The target is putative cystatin-9-like 2 from Hystricomorpha.

Target sequence: MARPPGKRALIWAALLLLWGNQLLGTGDWYLQQDQEDDQREVGLYFPPTMEFVQHTFNQEHKDDEYAYRVERILNVRREQTEDMVFFMTLQLRRTKCKKFQDDLDNCPFQESLRPSNIITCAFSVSTLPWTTEFHLLKKNCSEGPS

Starting binder sequence: SGKEKKKRRKYLRQLRRLKRKLDRKLKKEKDEEIRHQMRLFKKFIKQVLKMPDETLLEEMEKSIKSVEEFLAEN

Backbone model:
């Protein structure tokens, strides 16, 4: 039975071509590896970082008995220094649940789309990835959608 | 390698077991900061379980250790 090249063989060839670009001087396989590492680390560590930021926002937003939940992620950027640092812009929306009572992930949003129900914040957070330790570095918030 | 695949399966079993233990303790825990730390661990374990072949064995091992230490103290 003749075996056509499968998707795996084509993927391997594409990866080898990207890897080999350094030898031919036509590409930057180092940049490709950096992008793959960045995507992996964002996938692993951004969701718990966002959980930390949401919790911290609700702790600091004292004048409202209702909890806010992230509705939209407007942007995320990661930098590696001695610690991993995330920069993010999040749109948080007021929910029907009171702070710290129940599983916020399943709590419905309040239906009114008044600007006061939506807060857009830019956060910077450092983390020690192996310990799941998080530190809020900077928070700038404004009322309403971005 | 077959050795790495076996070790990965072992670590994933341990992480699933730890996630279940976190779920049980979270139902009973009243301290909001301890509850929050449990949710952070659960959220991370969830991501590892979604990305099992993309997670480094070293990261899994360190995470297992951190969760076990946390549970021993709380």
């Amino acid at each position: 039975m003749a075996r056509p090249p499968g998707k795996r063989a084509l993927i391997w060839a594409a990866l080898l071509l990207l890897w080999g670009n350094q030898l031919l001087g036509t590409g930057d396989w180092y940049l490709q590896q950096d992008q793959e590492d960045d995507q992996r680390e964002v996938g692993l560590y951004f969701p718990p970082t966002m959980e930390f930021v949401q919790h911290t926002f609700n702790q600091e937003h004292k004048d409202d008995e209702y909890a806010y939940r992230v509705e939209r992620i407007l942007n995320v950027r990661r930098e590696q220094t001695e610690d991993m640092v995330f920069f993010m812009t999040l749109q948080l929306r007021r929910t029907k649940c009171k702070k710290f009572q129940d599983d916020l992930d399943n709590c419905p949003f309040q239906e009114s789309l008044r600007p006061s129900n939506i807060i857009t914040c830019a956060f910077s957070v450092s983390t020690l990835p192996w310990t799941t330790e998080f530190h809020l570095l900077k928070k700038n918030c404004s009322e309403g959608p971005s | 390698s077959g050795k790495e695949k076996k070790k990965r399966r072992k670590y994933l079993r341990q992480l699933r077991r730890l996630k279940r233990k976190l779920d049980r303790k979270l139902k009973k825990e009243k301290d909001e900061e301890i509850r929050h730390q449990m949710r952070l661990f659960k959220k991370f374990i969830k991501q590892v379980l979604k990305m099992p072949d993309e997670t480094l064995l070293e990261e899994m091992e360190k995470s297992i250790k951190s969760v076990e230490e946390f549970l021993a103290e709380n």

Every structure and binding effect described here is a computational prediction, not a measurement.

The first design puts tryptophan in place of the binder's Phe41 (helix 2), glutamine in place of Glu54 (the following loop) and asparagine in place of Ser63 (helix 3). The old residues touch the target's Thr132, Arg40 and, faintly, Trp130, respectively. Predicted binding is stronger, and this becomes the incumbent, carrying all three edits forward. Trp41 spans the target's loop from Trp130 to Thr132, Asn63 meets Trp130, and Gln54 makes a backbone hydrogen bond with Arg40. Fuller coverage of that loop may help.

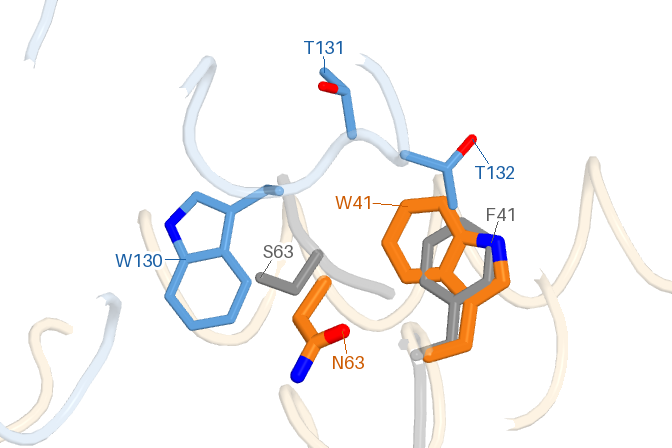
Tryptophan in place of Phe41 and asparagine in place of Ser63 beside the target's Trp130, Thr131 and Thr132, with old side chains gray, new ones orange and target residues blue. Throughout, dashed lines are the polar contacts of just the one model drawn; the discussion ignores those that don't recur across predictions.

The next design has methionine in place of Glu33, threonine in place of Arg39, glutamine in place of Lys43 and arginine in place of Glu59. On the target, Glu33 hydrogen-bonds to His55 and Gln59, Arg39 and Lys43 form salt bridges with Glu51, and Glu59 pairs with Arg40. The calculation strongly disfavors it and finds no reliable binding arrangement. Removing complementary charges at both ends of the interface is a plausible cause.

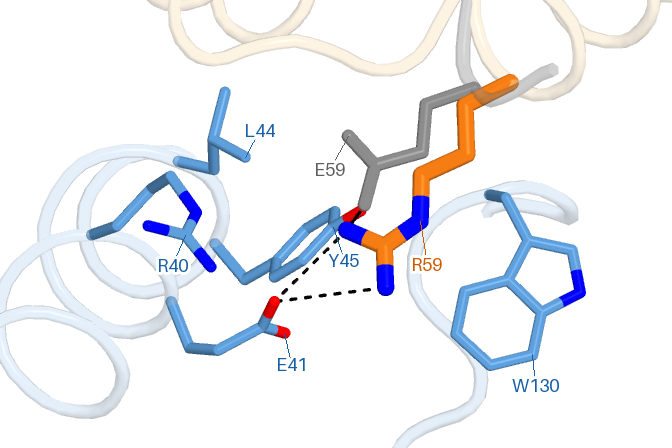
Arginine in place of Glu59, with the target's Arg40, Glu41, Tyr45 and Trp130.

Another design tries histidine in place of Gln37, tyrosine in place of Phe44 and lysine in place of Leu56. Gln37 touches the target's Thr132, Phe44 sits among its Pro48, Trp130 and Phe134, and Leu56 grazes its Arg40. Predicted binding is weaker. Tyr44 trades those partners for the target's Tyr45, suggesting that its hydroxyl is poorly accommodated in this setting.

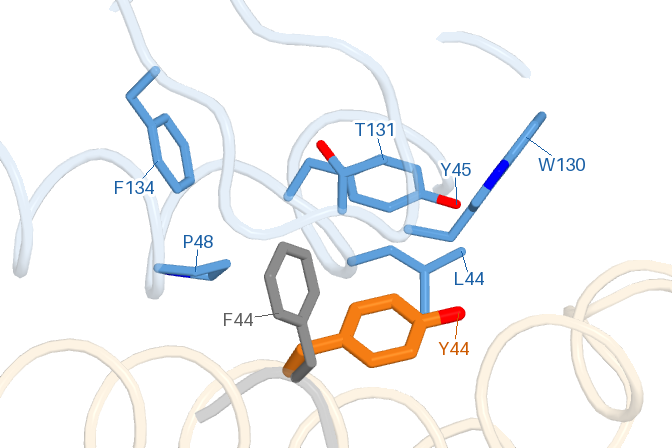
Tyrosine in place of Phe44, with the target's Tyr45, Pro48, Trp130 and Phe134.

Leucine in place of Phe44, midway along helix 2, comes with methionine in place of Leu56, near the target's Arg40, and arginine in place of Lys62, against its Trp130. These edits are expected to reduce affinity greatly. Arg62 keeps its neighbor, but the binder's Leu44 reaches only the target's Tyr45, and other contacts with Trp130 disappear. Leucine may fill the ring's space poorly.

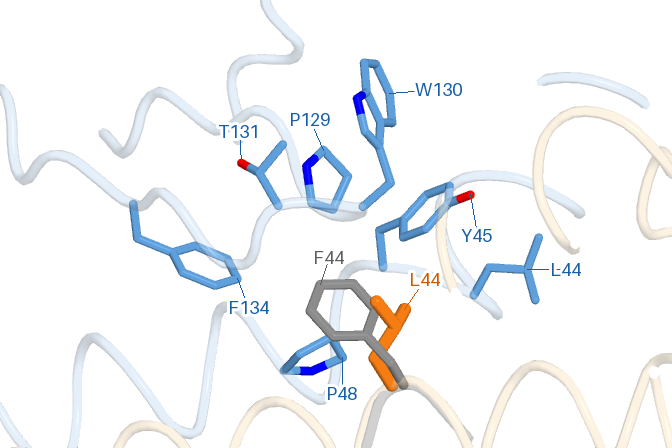
Leucine in place of Phe44, with the target's Tyr45, Pro48, Trp130 and Phe134.

The fifth design uses methionine in place of Leu40, isoleucine in place of Phe44 and asparagine in place of Glu59. Leu40 lies against the target's Pro48, Glu51, Phe52, Thr132 and Phe134, next to the patch Phe44 covers, while Glu59 pairs with its Arg40. Predicted binding is much weaker. Met40 retains most partners, but Ile44 keeps only Pro48 and Asn59 has no lasting contact, so both packing and charge pairing probably suffer.

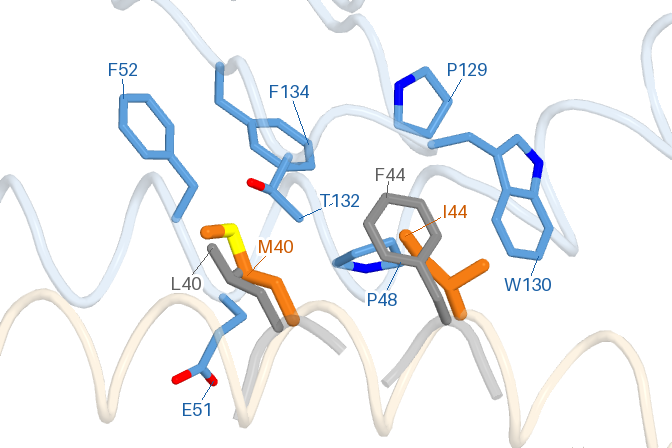
Methionine in place of Leu40 and isoleucine in place of Phe44, with the target's Pro48, Phe52, Trp130 and Phe134.

Next come arginine in place of Glu32, tyrosine in place of Leu40 and valine in place of Met51. On the target, Glu32 touches His55 and Phe100, Leu40 covers the Phe52 patch, and Met51 reaches from the binder's loop to Arg40, Gly43 and Leu44. The design is heavily disfavored by the calculation. Tyr40 hydrogen-bonds to the backbone of the target's Pro129 but leaves Glu51 and Phe52, Arg32 loses His55, and Val51 seems too short to reach anything.

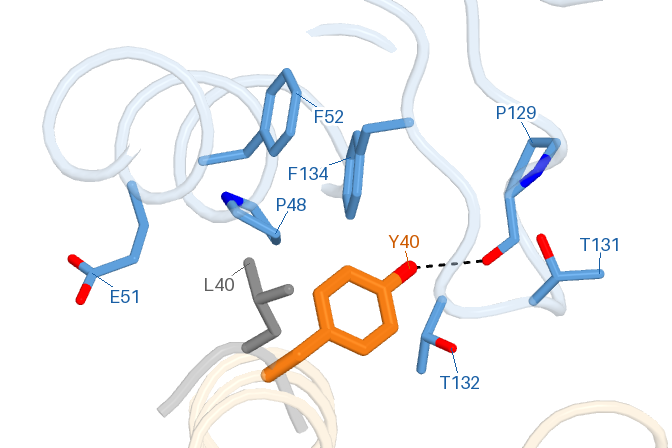
Tyrosine in place of Leu40, with the target's Glu51, Phe52, Pro129 and Phe134.

The seventh design combines lysine in place of Glu32, glutamate in place of Arg35, lysine in place of Glu59 and threonine in place of Asn63. The old residues meet the target's His55 and Phe100, Asp102, Arg40, and Trp130, respectively. A large drop in affinity is expected, and the model cannot place the binder with confidence. The reversals at binder positions 35 and 59 would turn salt bridges into likely repulsions.

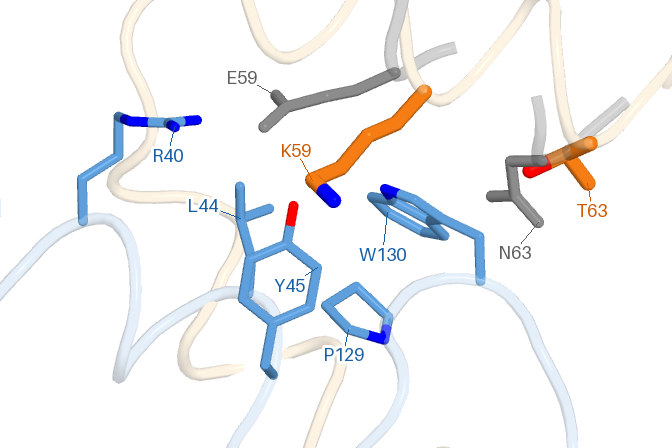
Lysine in place of Glu59 and threonine in place of Asn63, overlaid on the earlier design's pose near the target's Arg40 and Trp130.

Histidine in place of Gln37 and phenylalanine in place of Trp41, both facing the target's Thr132 loop, join tyrosine in place of Leu56 and leucine in place of Asn63, near its Arg40 and Trp130. Predicted binding is about the same, and the incumbent stays. Phe41 touches only Thr132, but His37 hydrogen-bonds to that residue, Tyr56 leans on Arg40 and Leu63 still meets Trp130. Gains and losses may cancel.

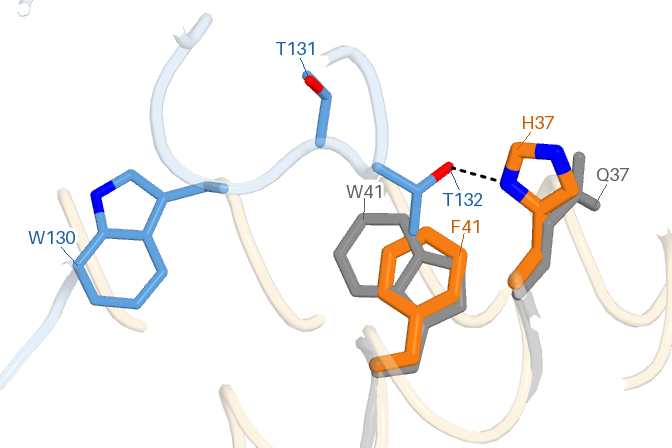
Phenylalanine in place of Trp41 and histidine in place of Gln37, with the target's Trp130, Thr131 and Thr132.

The ninth design has valine in place of Gln47, tryptophan in place of Glu59 and alanine in place of Lys62. Gln47 hydrogen-bonds to the backbone of the target's Gly43, Glu59 bonds to its Arg40 and Tyr45, and Lys62 rests on its Trp130. The calculation disfavors this by a wide margin. Val47 still touches the target's Leu44 and Pro47 but has no polar tip, and Trp59 only brushes the surface. The lost polar bonds may be responsible.

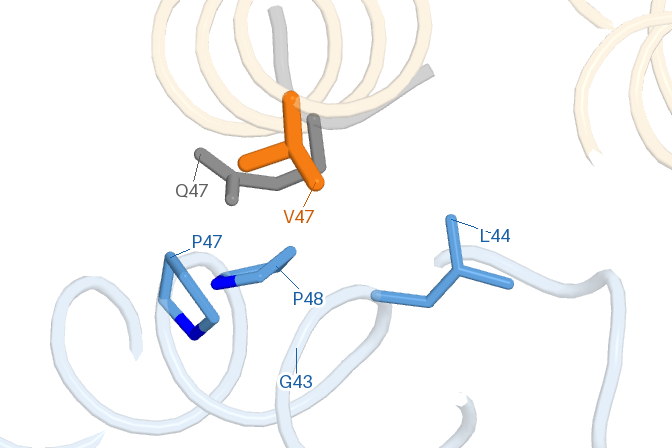
Valine in place of Gln47, with the target's Gly43, Leu44, Pro47 and Pro48.

The following design sets histidine in place of Arg35, threonine in place of His36, serine in place of Trp41 and tyrosine in place of Glu59. These positions had engaged the target's Asp102, Glu51 and His55, Trp130 loop, and Arg40, respectively. Expected affinity is essentially unchanged, and the edits are not kept. The binder shifts: His35 loses contact, while Thr36, Ser41 and Tyr59 hydrogen-bond to the target's His55, Pro129 backbone and Glu41. Tyr59 also lies against Trp130. New contacts apparently can offset the lost salt bridges.

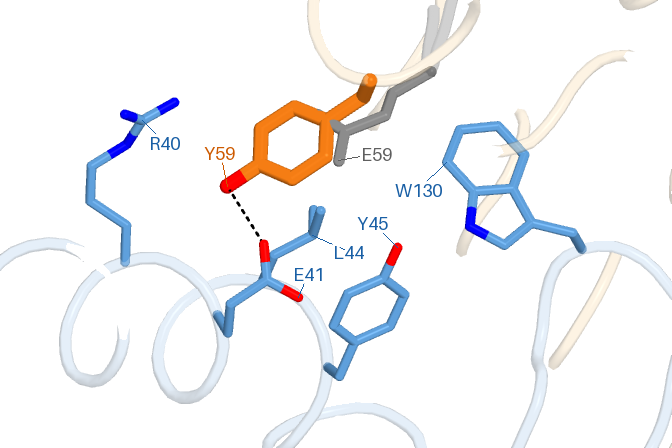
Tyrosine in place of Glu59, with the target's Arg40, Glu41, Leu44 and Trp130.

Valine in place of Glu32 and threonine in place of His36, both beside the target's His55, now accompany tyrosine in place of Phe44, whose ring touches its Pro48, Trp130 and Phe134. Predicted binding is far weaker. Thr36 hydrogen-bonds to His55, but Val32 leaves it, and Tyr44 again contacts only the target's Tyr45. The binder's Trp41 and Val48 lose Trp130, which suggests a disturbed central fit.

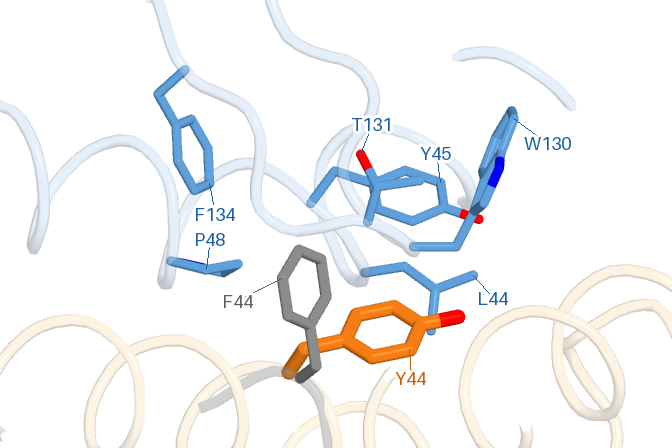
Tyrosine in place of Phe44, with the target's Tyr45, Pro48, Trp130 and Thr131.

The twelfth design puts alanine in place of both Glu32 and Glu33, tyrosine in place of Arg39 and arginine in place of Phe44. The glutamates had met the target's His55, Arg39 its Glu51, and Phe44 its central nonpolar patch. The combination is expected to reduce affinity sharply. Arg44 hydrogen-bonds to the target's Thr127 and the adjoining loop backbone, but the alanines lose contact and Tyr39 cannot form a salt bridge. The new bonds may not repay those losses and a partly buried charge.

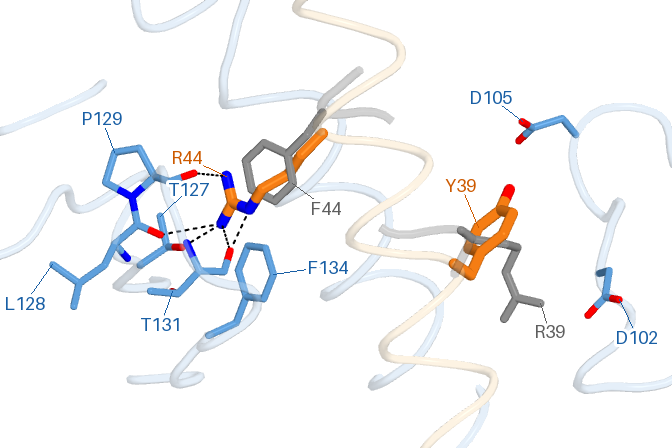
Arginine in place of Phe44 and tyrosine in place of Arg39, with the target's Asp102, Thr127, Pro129 and Thr131.

Another design has proline in place of Arg39, isoleucine in place of Leu40, glutamate in place of Gln47 and alanine in place of Glu59. Their former target partners include Glu51, Phe52, Gly43 and Arg40, respectively. It is strongly disfavored by the calculation, with no trustworthy pose. Proline probably disrupts helix 2, on top of the lost charge pairs.

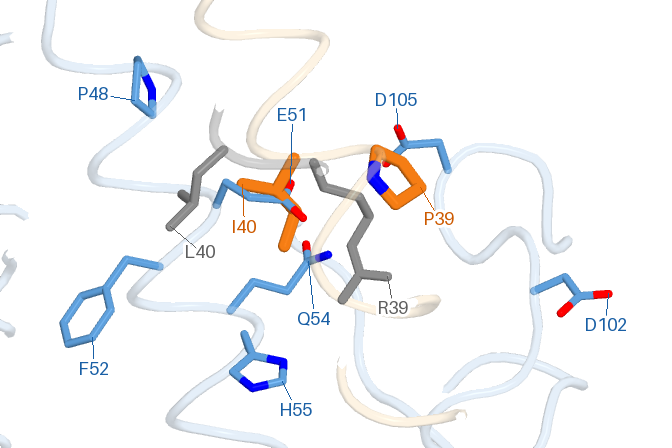
Isoleucine in place of Leu40 and proline in place of Arg39, overlaid on the earlier design's pose near the target's Pro48, Glu51 and Phe52.

Tryptophan in place of Phe44 is tried with tyrosine in place of Thr55 and proline in place of Glu59. Phe44 occupies the patch by the target's Pro48, Thr55 skims its Arg40 and Leu44, and Glu59 pairs with that arginine. Predicted binding becomes much weaker. Tyr55 gains a hold on the target's Leu44, but Pro59 loses contact and Trp44 meets only Tyr45. The larger ring may not fit beside the binder's Trp41, which loses Trp130 and Thr131.

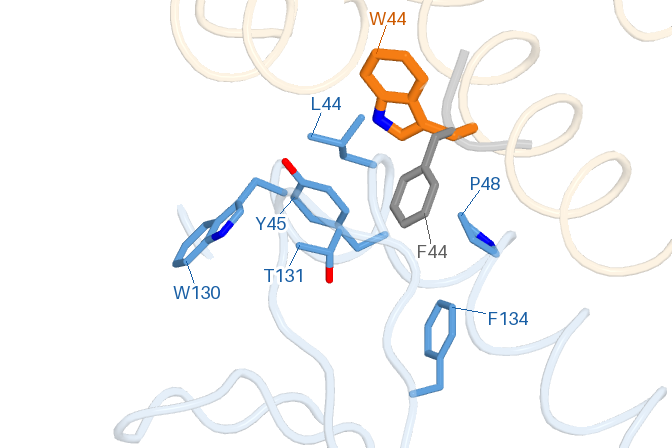
Tryptophan in place of Phe44, with the target's Tyr45, Pro48, Trp130 and Phe134.

The fifteenth design uses leucine in place of Trp41, methionine in place of Lys43 and tyrosine in place of Gln54. Trp41 covers the target's Trp130 loop, Lys43 crosses its Pro47 and Pro48 to pair with Glu51, and Gln54 has a backbone hydrogen bond with its Arg40. The edits are expected to reduce affinity. Leu41 reaches only Thr132, while Met43 and Tyr54 keep their neighbors without the polar bonds. Packing alone seems an incomplete substitute.

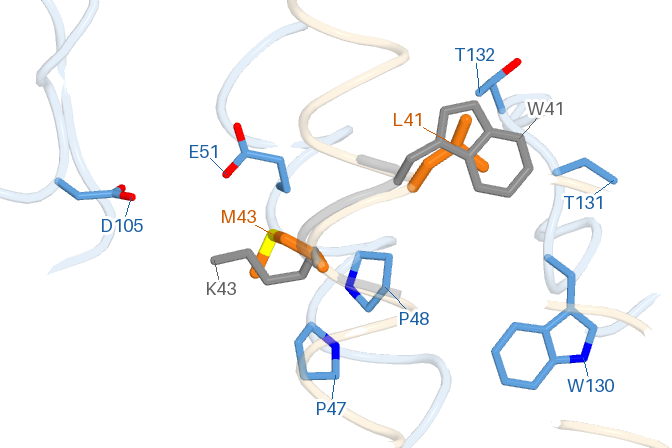
Methionine in place of Lys43 and leucine in place of Trp41, with the target's Pro48, Glu51, Trp130 and Thr132.

Next are histidine in place of Gln37, tyrosine in place of both Trp41 and Phe44, and lysine in place of Leu56. On the target, Gln37 touches Thr132, the two rings share Trp130, and Leu56 grazes Arg40. The calculation favors this design, and it becomes the incumbent with all four edits. Tyr44 now rests against Pro48 and hydrogen-bonds to the backbone of Trp130 and Thr131, while His37 and Tyr41 touch Thr132. Lys56 sits near the like-charged Arg40. Only position 41 differs from the third design, so tyrosine there makes the difference in this background, probably by leaving room for Tyr44 to reach the loop.

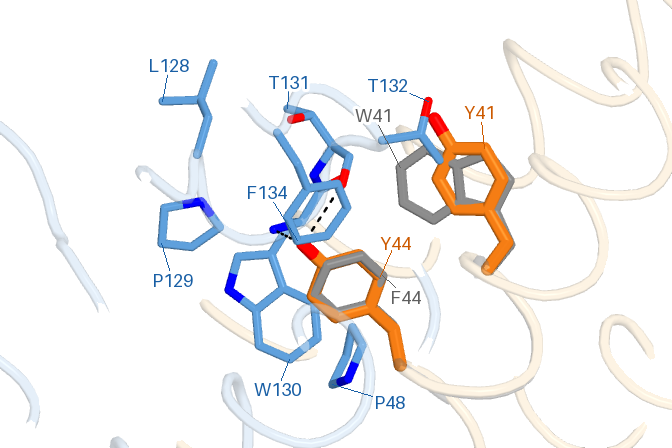
Tyrosine in place of both Phe44 and Trp41, with the target's Pro48, Trp130, Thr131 and Thr132.

This incumbent receives aspartate in place of Arg39, isoleucine in place of Leu40 and glutamine in place of Glu59, whose target partners include Glu51, Phe52 and Arg40, respectively. Predicted binding is far weaker. Ile40 keeps most contacts, but Asp39 faces the like-charged Glu51, and Gln59 holds only Tyr45. The binder's Tyr44 also loses its backbone hydrogen bonds, so repulsion and a looser fit may both contribute.

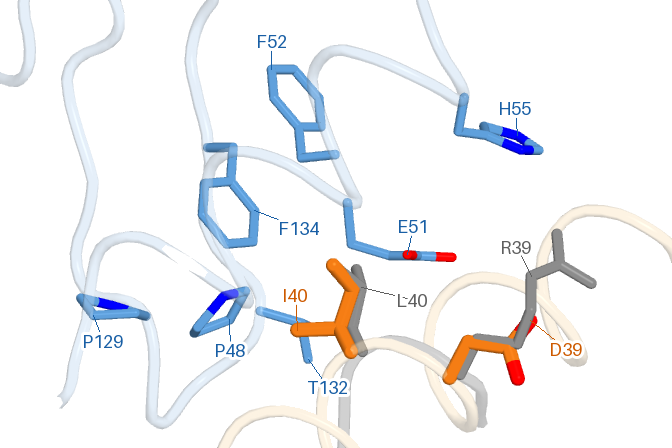
Isoleucine in place of Leu40 and aspartate in place of Arg39, with the target's Pro48, Glu51, Phe52 and Phe134.

Another design has tyrosine in place of Arg35, glutamate in place of Arg39, leucine in place of Tyr44 and proline in place of Ser66. The arginines pair with the target's Asp102 and Glu51, while Tyr44 and Ser66 hydrogen-bond to its Trp130 backbone. Affinity is expected to fall steeply. Tyr35 finds the backbone of the target's Asp103, but Glu39 lies near its acidic Glu51 and Asp105, and the binder's Leu44 and Pro66 cannot make the loop hydrogen bonds. Either loss could be costly.

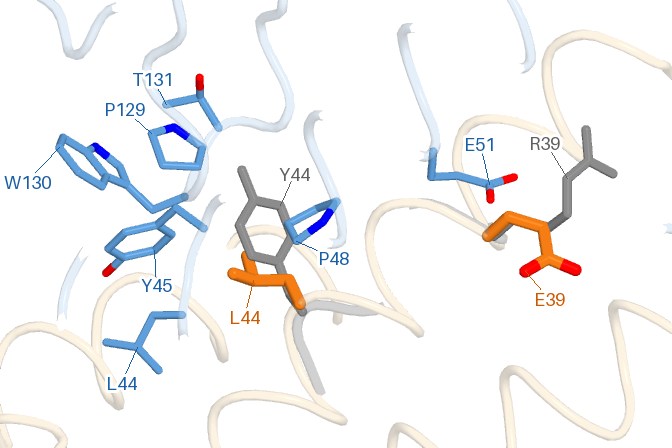
Leucine in place of Tyr44 and glutamate in place of Arg39, with the target's Pro48, Glu51, Trp130 and Thr131.

The best design overall is the sixteenth, with a confidently modelled interface and much stronger predicted binding than the start. It carries His37, Tyr41, Tyr44, Gln54, Lys56 and Asn63.

Final binder sequence: SGKEKKKRRKYLRQLRRLKRKLDRKLKKEKDEEIRHHMRLYKKYIKQVLKMPDQTKLEEMEKNIKSVEEFLAEN

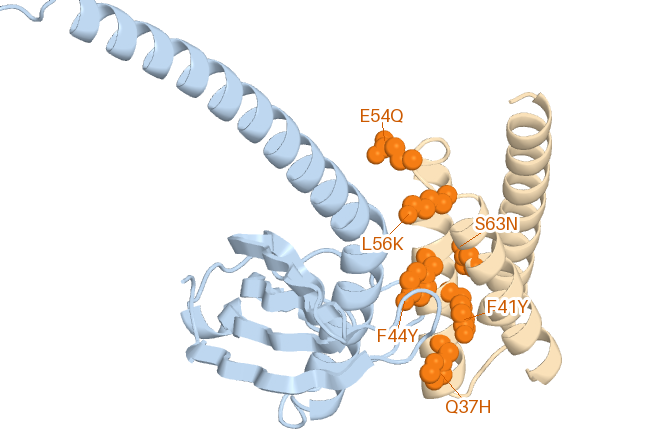
The whole final complex, with the target pale blue, the binder pale orange and side chains that differ from the start as orange spheres.

The predictions favor a binder whose helix 2 presents leucine at position 40 to the target's Phe52 and Phe134, and an aromatic ring at 44 between its Pro48 and Trp130. Tyrosine at 44 does best paired with tyrosine at 41, where it can bond to the target's loop backbone. The binder's Val48, Lys62, Asn63 and Ser66 further surround Trp130.

Around this center, the predictions favor positive side chains at binder positions 39 and 43 for the target's Glu51, and at 35 for its Asp102. They favor glutamate at 59 for its Arg40 and Tyr45, although tyrosine is tolerated there in a shifted pose. The binder's Glu32 and Glu33 beside His55, Gln47 at the Gly43 backbone and long Met51 complete the interface.

The calculation disfavors designs with reversed charges at the salt bridges, prolines at these helical contacts, aliphatic residues, arginine or tryptophan at binder position 44, or Tyr44 alongside Trp41. Because the edits come in groups, most of these preferences are inferences about combinations.